The binder covers the N-terminal helix of mRNA-decapping enzyme 1B from Nosema, together with the strands and loops beside it. All structures and binding outcomes here are computed, and experiments might show otherwise.

Target sequence: MKKYIQDNLVKRHIRSLDSNANKILFYTKTSSVYKHKCNAWEETGIEGTCIIYNQFFTNLKVICVLNRKKKDDFFLCIERNMKITREGNIVIIINTRTSEVYGMWFCESETIDEVIRILNN

Starting minibinder, 75 residues: DRIARELERLARRIAREGRSASSADIRALASEFYSLARRFERQGDDAGLDEAVDAFVDAFERYMRFDELLDLFAQ

In silico complex, binder last:
Amino acid sequence: MKKYIQDNLVKRHIRSLDSNANKILFYTKTSSVYKHKCNAWEETGIEGTCIIYNQFFTNLKVICVLNRKKKDDFFLCIERNMKITREGNIVIIINTRTSEVYGMWFCESETIDEVIRILNN
Amino acid sequence: DRIARELERLARRIAREGRSASSADIRALASEFYSLARRFERQGDDAGLDEAVDAFVDAFERYMRFDELLDLFAQ
């Protein structure tokens, strides 16, 4: 019962933010977003619930973090030019077109493996 | 029908208490909703359950951040 309600809450909320959101593929309550700049990881200040969903027409996946601390949320559409790897407890997402690199921290090793599996399918 | 009236009562209670409601008060209202939703589930009324969840979310979204609302049903 509680899982059913949680799933509906997540679905309704993400659809209010992205009208193209189709199916929720994964969510977890704790995550943090880092951006790689000048050979170092910088905190973005974005931390909160991570949600991965696909979009209706493109079937592309979106990974987002709903910021618990400030109003700015993180949204990243996973396109074919992106490479997704793991280092420790961080999922690394590399945009090979722009050279932008994001790191997404998760508490548990199982969460990281699941995120990588979902984003690479 | 009866379930709809109970949800309306909860929604009015939330609207009345929203800006001054404590987290304990909101958790108690969520617990009442959970009990109501379980009655729909036991009756096998899937459409009623879906409507109940939608009404609950509509009632609470004005008064709670998403992560707080999600936490109400974490256990």
């Amino acid at each position: 019962m509680k899982k059913y309600i949680q799933d509906n809450l997540v679905k309704r909320h993400i659809r209010s933010l992205d009208s193209n959101a189709n199916k929720i593929l994964f969510y977890t309550k704790t995550s943090s977003v880092y951006k790689h700049k000048c050979n170092a990881w910088e905190e973005t200040g974005i931390e909160g619930t991570c949600i991965i969903y696909n979009q209706f027409f493109t079937n592309l996946k979106v990974i987002c973090v709903l910021n618990r601390k400030k109003k700015d949320d993180f949204f990243l559409c996973i396109e074919r030019n992106m490479k997704i790897t793991r280092e420790g407890n961080i999922v690394i997402i590399i945009n090979t077109r722009t050279s932008e690199v994001y790191g997404m921290w998760f508490c548990e090793s199982e969460t990281i493996d699941e995120v990588i599996r979902i984003l690479n399918n | 029908d009866r379930i709809a009236r109970e949800l309306e009562r909860l929604a009015r209670r939330i609207a009345r208490e929203g800006r001054s409601a404590s987290s304990a008060d909101i958790r108690a209202l969520a617990s009442e909703f959970y009990s109501l939703a379980r009655r729909f589930e036991r009756q096998g009324d899937d459409a009623g359950l879906d409507e109940a969840v939608d009404a609950f979310v509509d009632a609470f979204e004005r008064y709670m951040r998403f992560d707080e609302l999600l936490d109400l049903f974490a256990q």

At the outset, binder helix 2 sits over the target's N-terminus, while helix 3 runs past target Y4, N8 and L9 and forms salt bridges to R12. Helix 4 lies against target I5, Q6, L9 and V10 and reaches the loop residues K29 and R68. Each candidate is built on the working design, the best so far.

D58I+F73W: predicted binding deteriorates versus the starting design. Binder D58 pairs with target R12, and binder F73 rests against target I5 and L9. The candidate cannot be placed reliably, so the lost charge and the bulkier ring are both only possible causes. Neither mutation is kept.

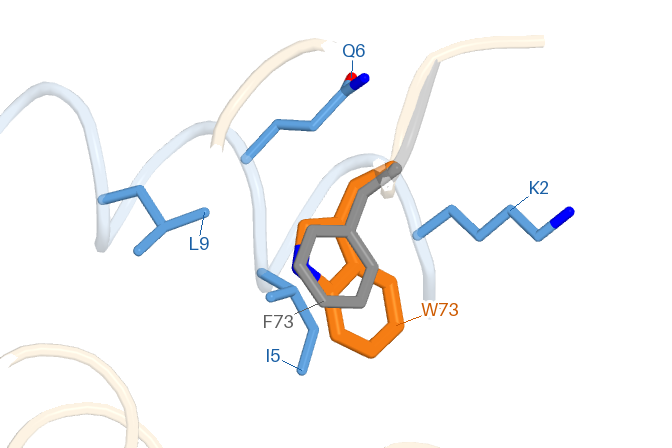
F73W beside target K2, I5, Q6 and L9, with the old side chain gray, the new one orange and target residues blue. The close-ups each come from a single predicted structure, whose polar contacts are dashed; the description keeps to bonds found in a majority of the models.

My read on V57L+L70F is a probable gain in predicted affinity. In helix 3, L57 adds target N8 to its contacts with L9 and R12. In helix 4, F70 keeps the backbone hydrogen bond to target Q6 and the contact with V10, and extends to Y27, K29 and T49. Both larger side chains plausibly fill open space. Binder E61 and D71 also gain salt bridges to target R12 and R68, respectively. This becomes the working design.

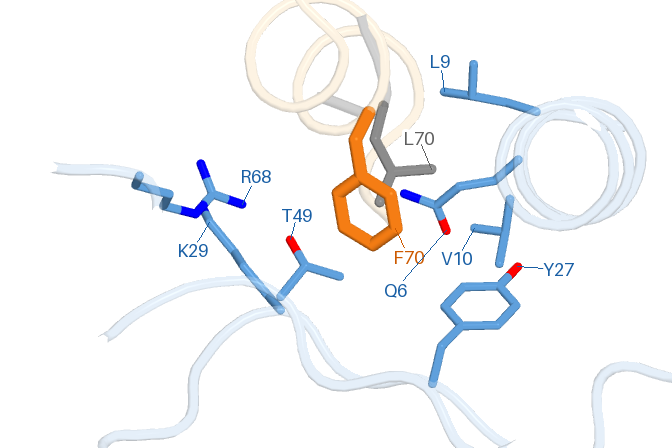
L70F with target Q6, V10, Y27, K29 and T49.

In the modelled complex, Y34A+F70Y sharply reduces affinity and is dropped. No dependable structure emerges. Alanine removes the helix 2 ring covering target M1 and K2, while tyrosine adds a hydroxyl that may be costly to bury near the target's strands. Either could be responsible.

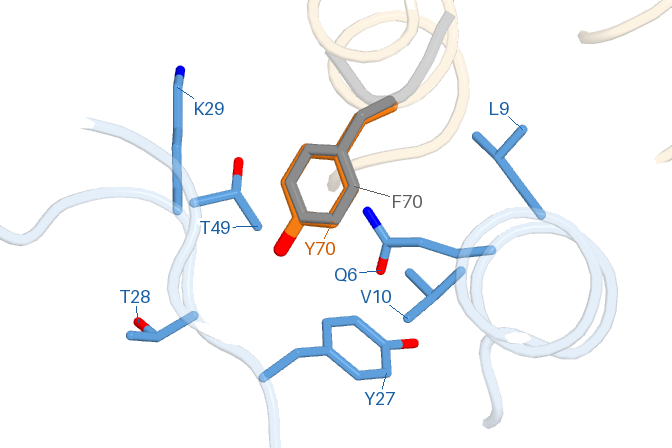
F70Y with target Q6, V10, Y27, T28, K29 and T49.

R65Y+Q75L is predicted to perform worse than the working design. Binder loop residue R65 donates a hydrogen bond to the backbone of target R68, whereas tyrosine finds no lasting partner. At the binder's tail, L75 settles against target K2, apparently without compensating. Both are set aside.

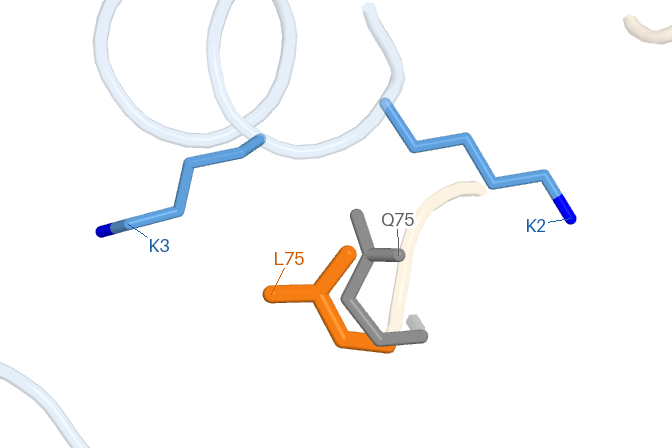
Q75L near target K2 and K3.

As a variant of the working design, E41Q+F73L is a stronger predicted binder. Binder Q41 touches target M1, as the glutamate did. In helix 4, L73 keeps target I5 and trades K2 for Q6 and L9, suggesting that leucine fits this face of the helix better than a flat ring. Binder F56 and L57 also reach target I5, though F33 leaves it. The mutations carry forward together.

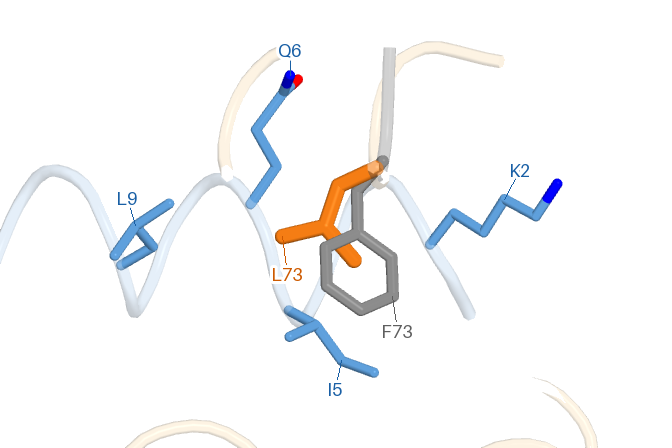
F73L with target K2, I5, Q6 and L9.

When E61A+F66L is introduced, computed binding is greatly weakened, and the pair is discarded. Binder E61 forms a salt bridge to target R12, and binder F66 nestles among target L9, V10, H13, T49 and L66. The new binding geometry is uncertain, but a missing charge and an underfilled hydrophobic patch are reasonable suspects.

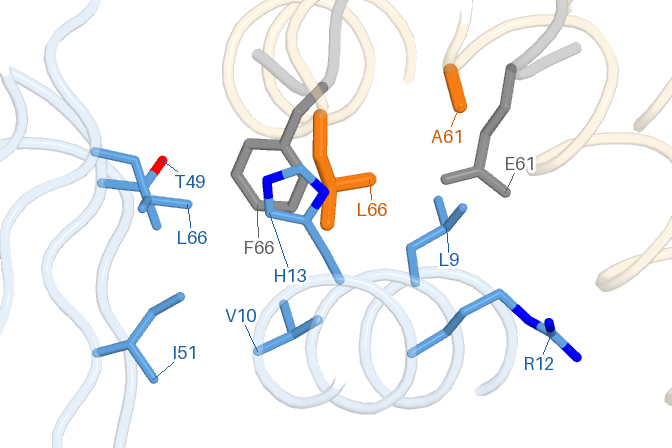
E61A+F66L with target L9, V10, R12, H13, T49 and L66.

V53P+F70A: predicted binding deteriorates steeply, with no trustworthy placement on the target. Binder V53 meets target Y4, I5 and N8 from within helix 3, which proline probably distorts. Alanine at binder position 70 lacks the reach to touch the target's strands. The working design stands.

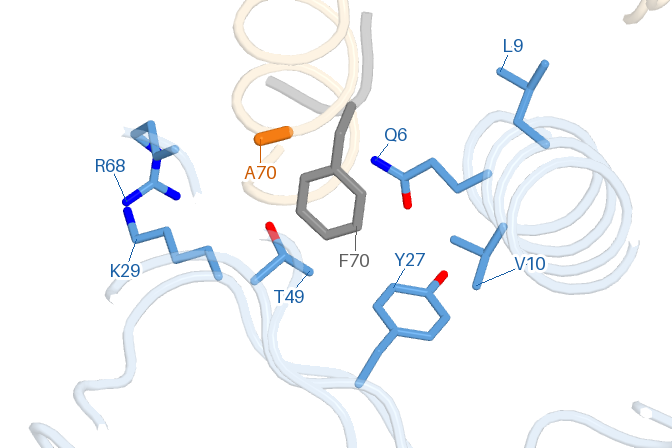
F70A with target Q6, V10, Y27, K29 and T49.

For F70D+A74V, the expectation is a large loss in affinity, so neither is retained. Binder D70 makes a hydrogen bond to target Q6 and a salt bridge to K29, and binder V74 also touches that lysine. However, the ring's contacts with target V10, Y27 and T49 vanish, suggesting that polar pairing is a poor substitute for nonpolar coverage here.

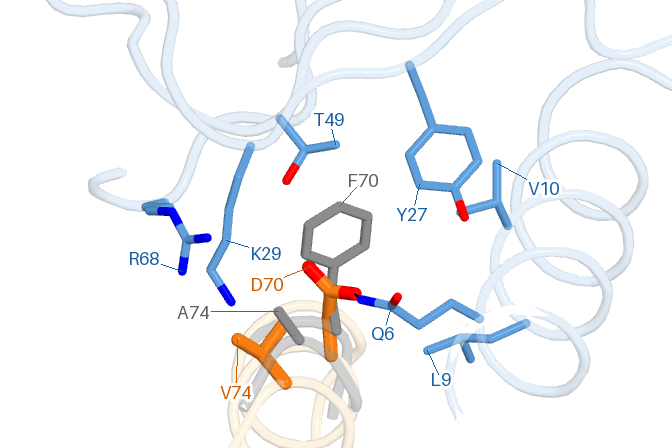
F70D+A74V with target Q6, V10, Y27, K29 and T49.

R2P+R38E+L69V enhances affinity in the modelled complex, and all three are adopted. Binder position 2 stays off the interface, E38 still touches target M1, and V69 still touches target L9. An acid may suit the target's positively charged N-terminal region better than arginine, but these unchanged partners do not explain the gain. Elsewhere, binder F33 regains target I5 and binder D54 adds a backbone hydrogen bond with target R12.

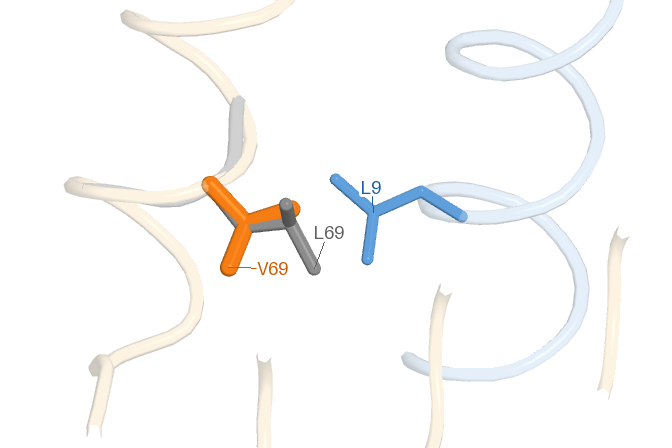
L69V beside target L9.

E8Q+Y34T+R39Q+A74S is predicted to outperform the working design, and replaces it. Binder A74 only grazes target Q6, whereas serine hydrogen bonds to it. The smaller binder T34 keeps target M1 and K2 but gives up I5, and binder positions 8 and 39 have no lasting contact before or after. The new hydrogen bond is a plausible contributor, though it is not tested alone.

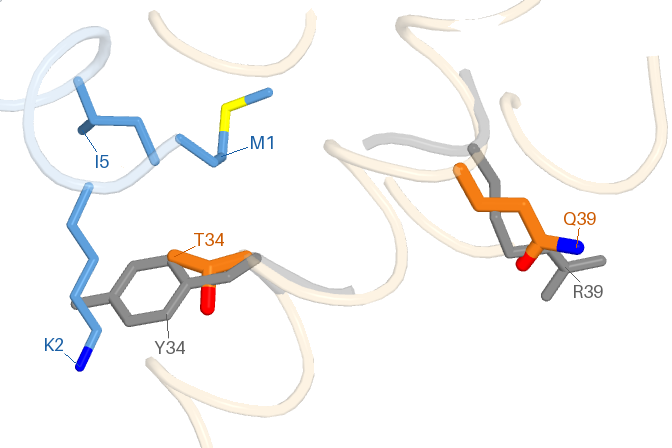
Y34T+R39Q with target M1, K2 and I5.

The E38P+F66W variant is a far weaker predicted binder and is not kept. Binder P38 still meets target M1 but may disrupt helix 2, and binder L49 loses that methionine. Binder W66 retains the phenylalanine's partners except target V10, so the larger ring may sit less snugly. The contact changes alone seem too modest to explain the drop.

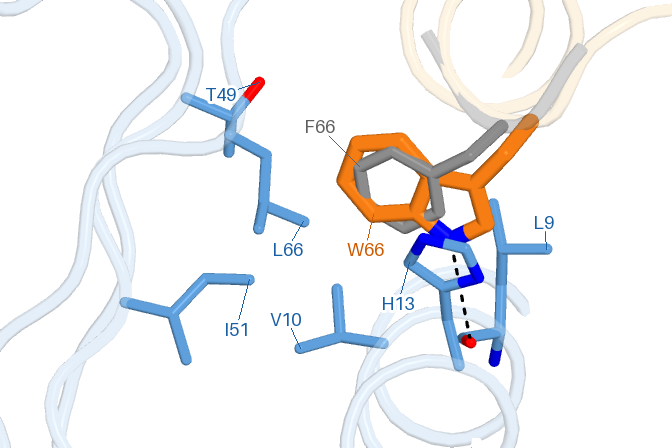
F66W with target L9, V10, H13, T49, I51 and L66.

With S23R+A47E introduced, computed binding is essentially unchanged. These positions in binder helices 2 and 3 do not engage the target in either form, which probably explains why the added charges matter little. The working design stays as it is.

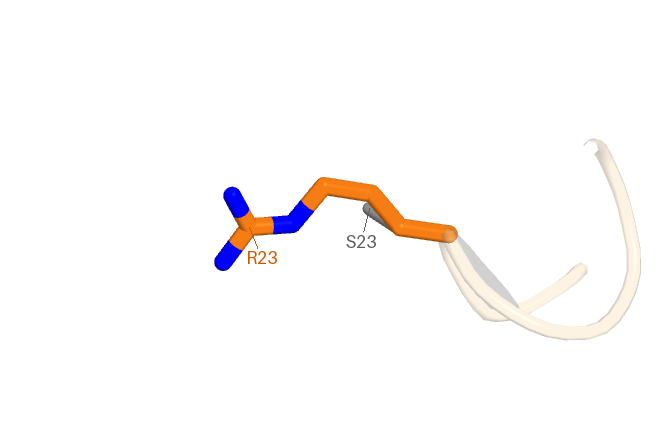
S23R, with no target residue close enough to draw.

D58N+D67E+V69F: predicted binding deteriorates markedly, and the candidate is dropped. Binder N58 reduces a salt bridge with target R12 to a hydrogen bond. Binder F69 still touches target L9, but its bulk may shift helix 3, where F56 and L57 lose target I5. Binder E67 gains a salt bridge to target R68 and a hydrogen bond to T49 without rescuing the combination.

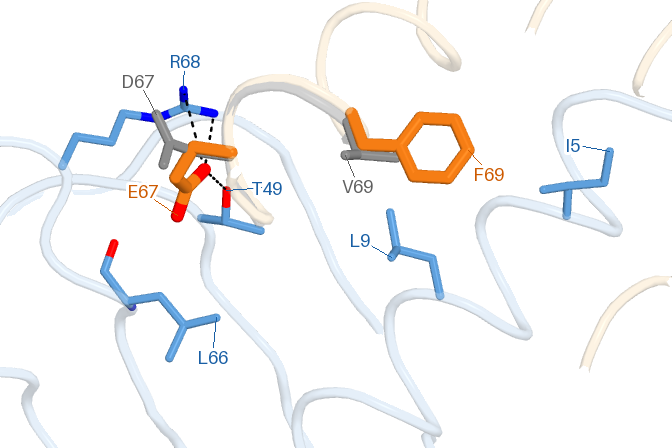
D67E+V69F with target I5, L9, T49, L66 and R68.

My read on A11V+A24S is probably no real difference in predicted affinity. Both are small changes, in binder helices 1 and 2, that neither make nor break a stable target contact. They are not carried forward.

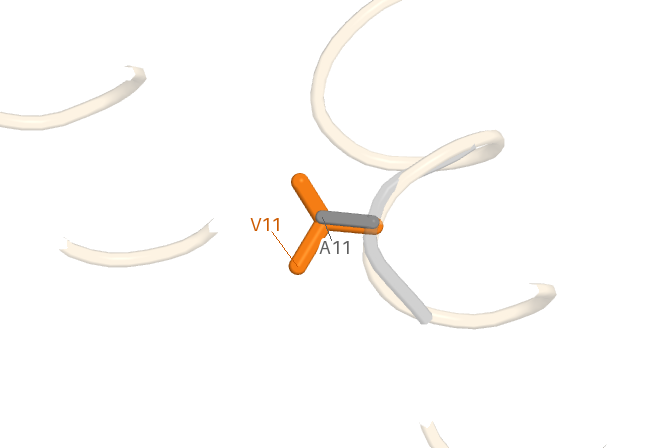
A11V, with no target residue near enough to show.

In the modelled complex, A30V+Y63F raises affinity, and both are kept. In helix 2, binder V30 just brushes target K2, while binder T34 loses that lysine. Binder position 63 sheds a hydroxyl and remains off the interface. The contacts do not account for the gain, though better packing within the binder is conceivable.

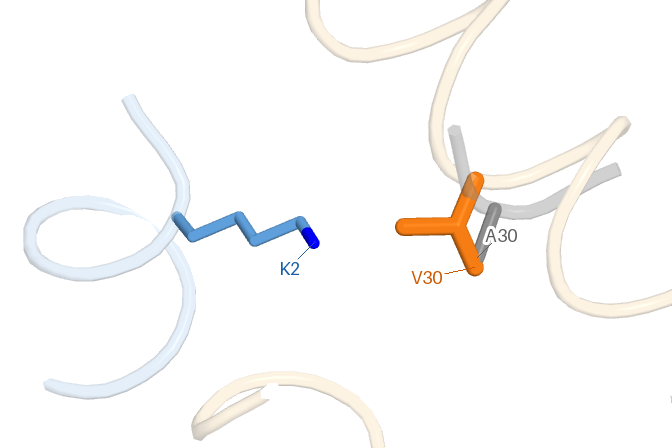
A30V near target K2.

E38I+F66D+F70S is predicted to perform far worse than the working design, and yields no credible bound arrangement. Both helix 4 rings become small polar groups, presumably uncovering the surface around target L9, V10 and T49. The binder also loses its acid beside target M1, so the effects cannot be separated. None is retained.

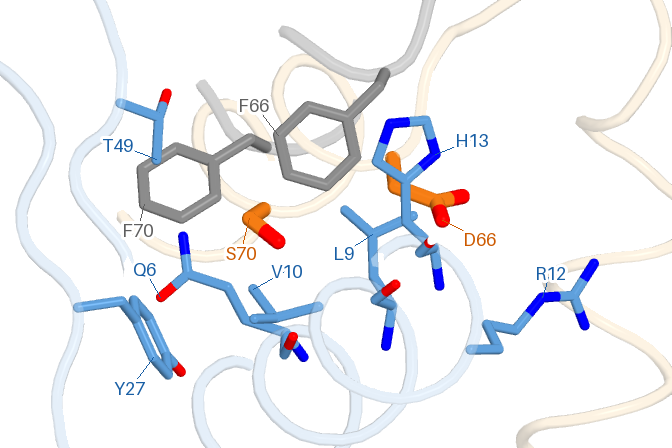
F66D+F70S laid onto the earlier design's pose, with target Q6, L9, V10, H13, Y27 and T49.

The best design overall carries R2P+E8Q+A30V+Y34T+R38E+R39Q+E41Q+V57L+Y63F+L69V+L70F+F73L+A74S. It is predicted to bind far better than the start, through a confidently modelled interface.

Final sequence: DPIARELQRLARRIAREGRSASSADIRALVSEFTSLAEQFQRQGDDAGLDEAVDAFLDAFERFMRFDEVFDLLSQ

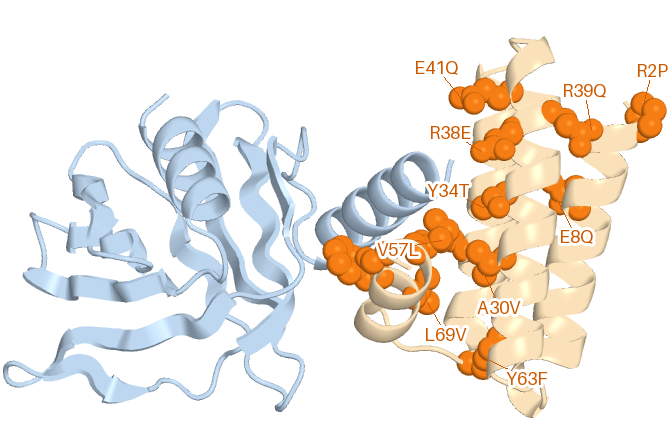
The final complex, with the target pale blue, the binder pale orange and side chains that differ from the start as orange spheres.

The predictions favor hydrophobic coverage of the target's N-terminal helix and adjoining strands. Phenylalanine is the preferred residue among those tried at binder positions 66 and 70, the first against target L9, V10, H13 and L66, the second spanning Q6, V10, Y27, K29 and T49. Medium aliphatic side chains at binder 53, 57, 69 and 73 cover the stretch around target I5 and L9, while helix 2 surrounds target M1 and accepts several polar substitutions.

Around that core, the favored design keeps acids at binder 54, 58 and 61 for target R12 and at binder 71 for target R68. Binder D50 and S74 supply hydrogen bonds to target Y4 and Q6. Because mutations come in groups, the cautions are inferences: avoid small or polar replacements for the two phenylalanines, larger rings at binder 66, 69 or 73, loss of the acids facing target R12, and proline within the interface helices.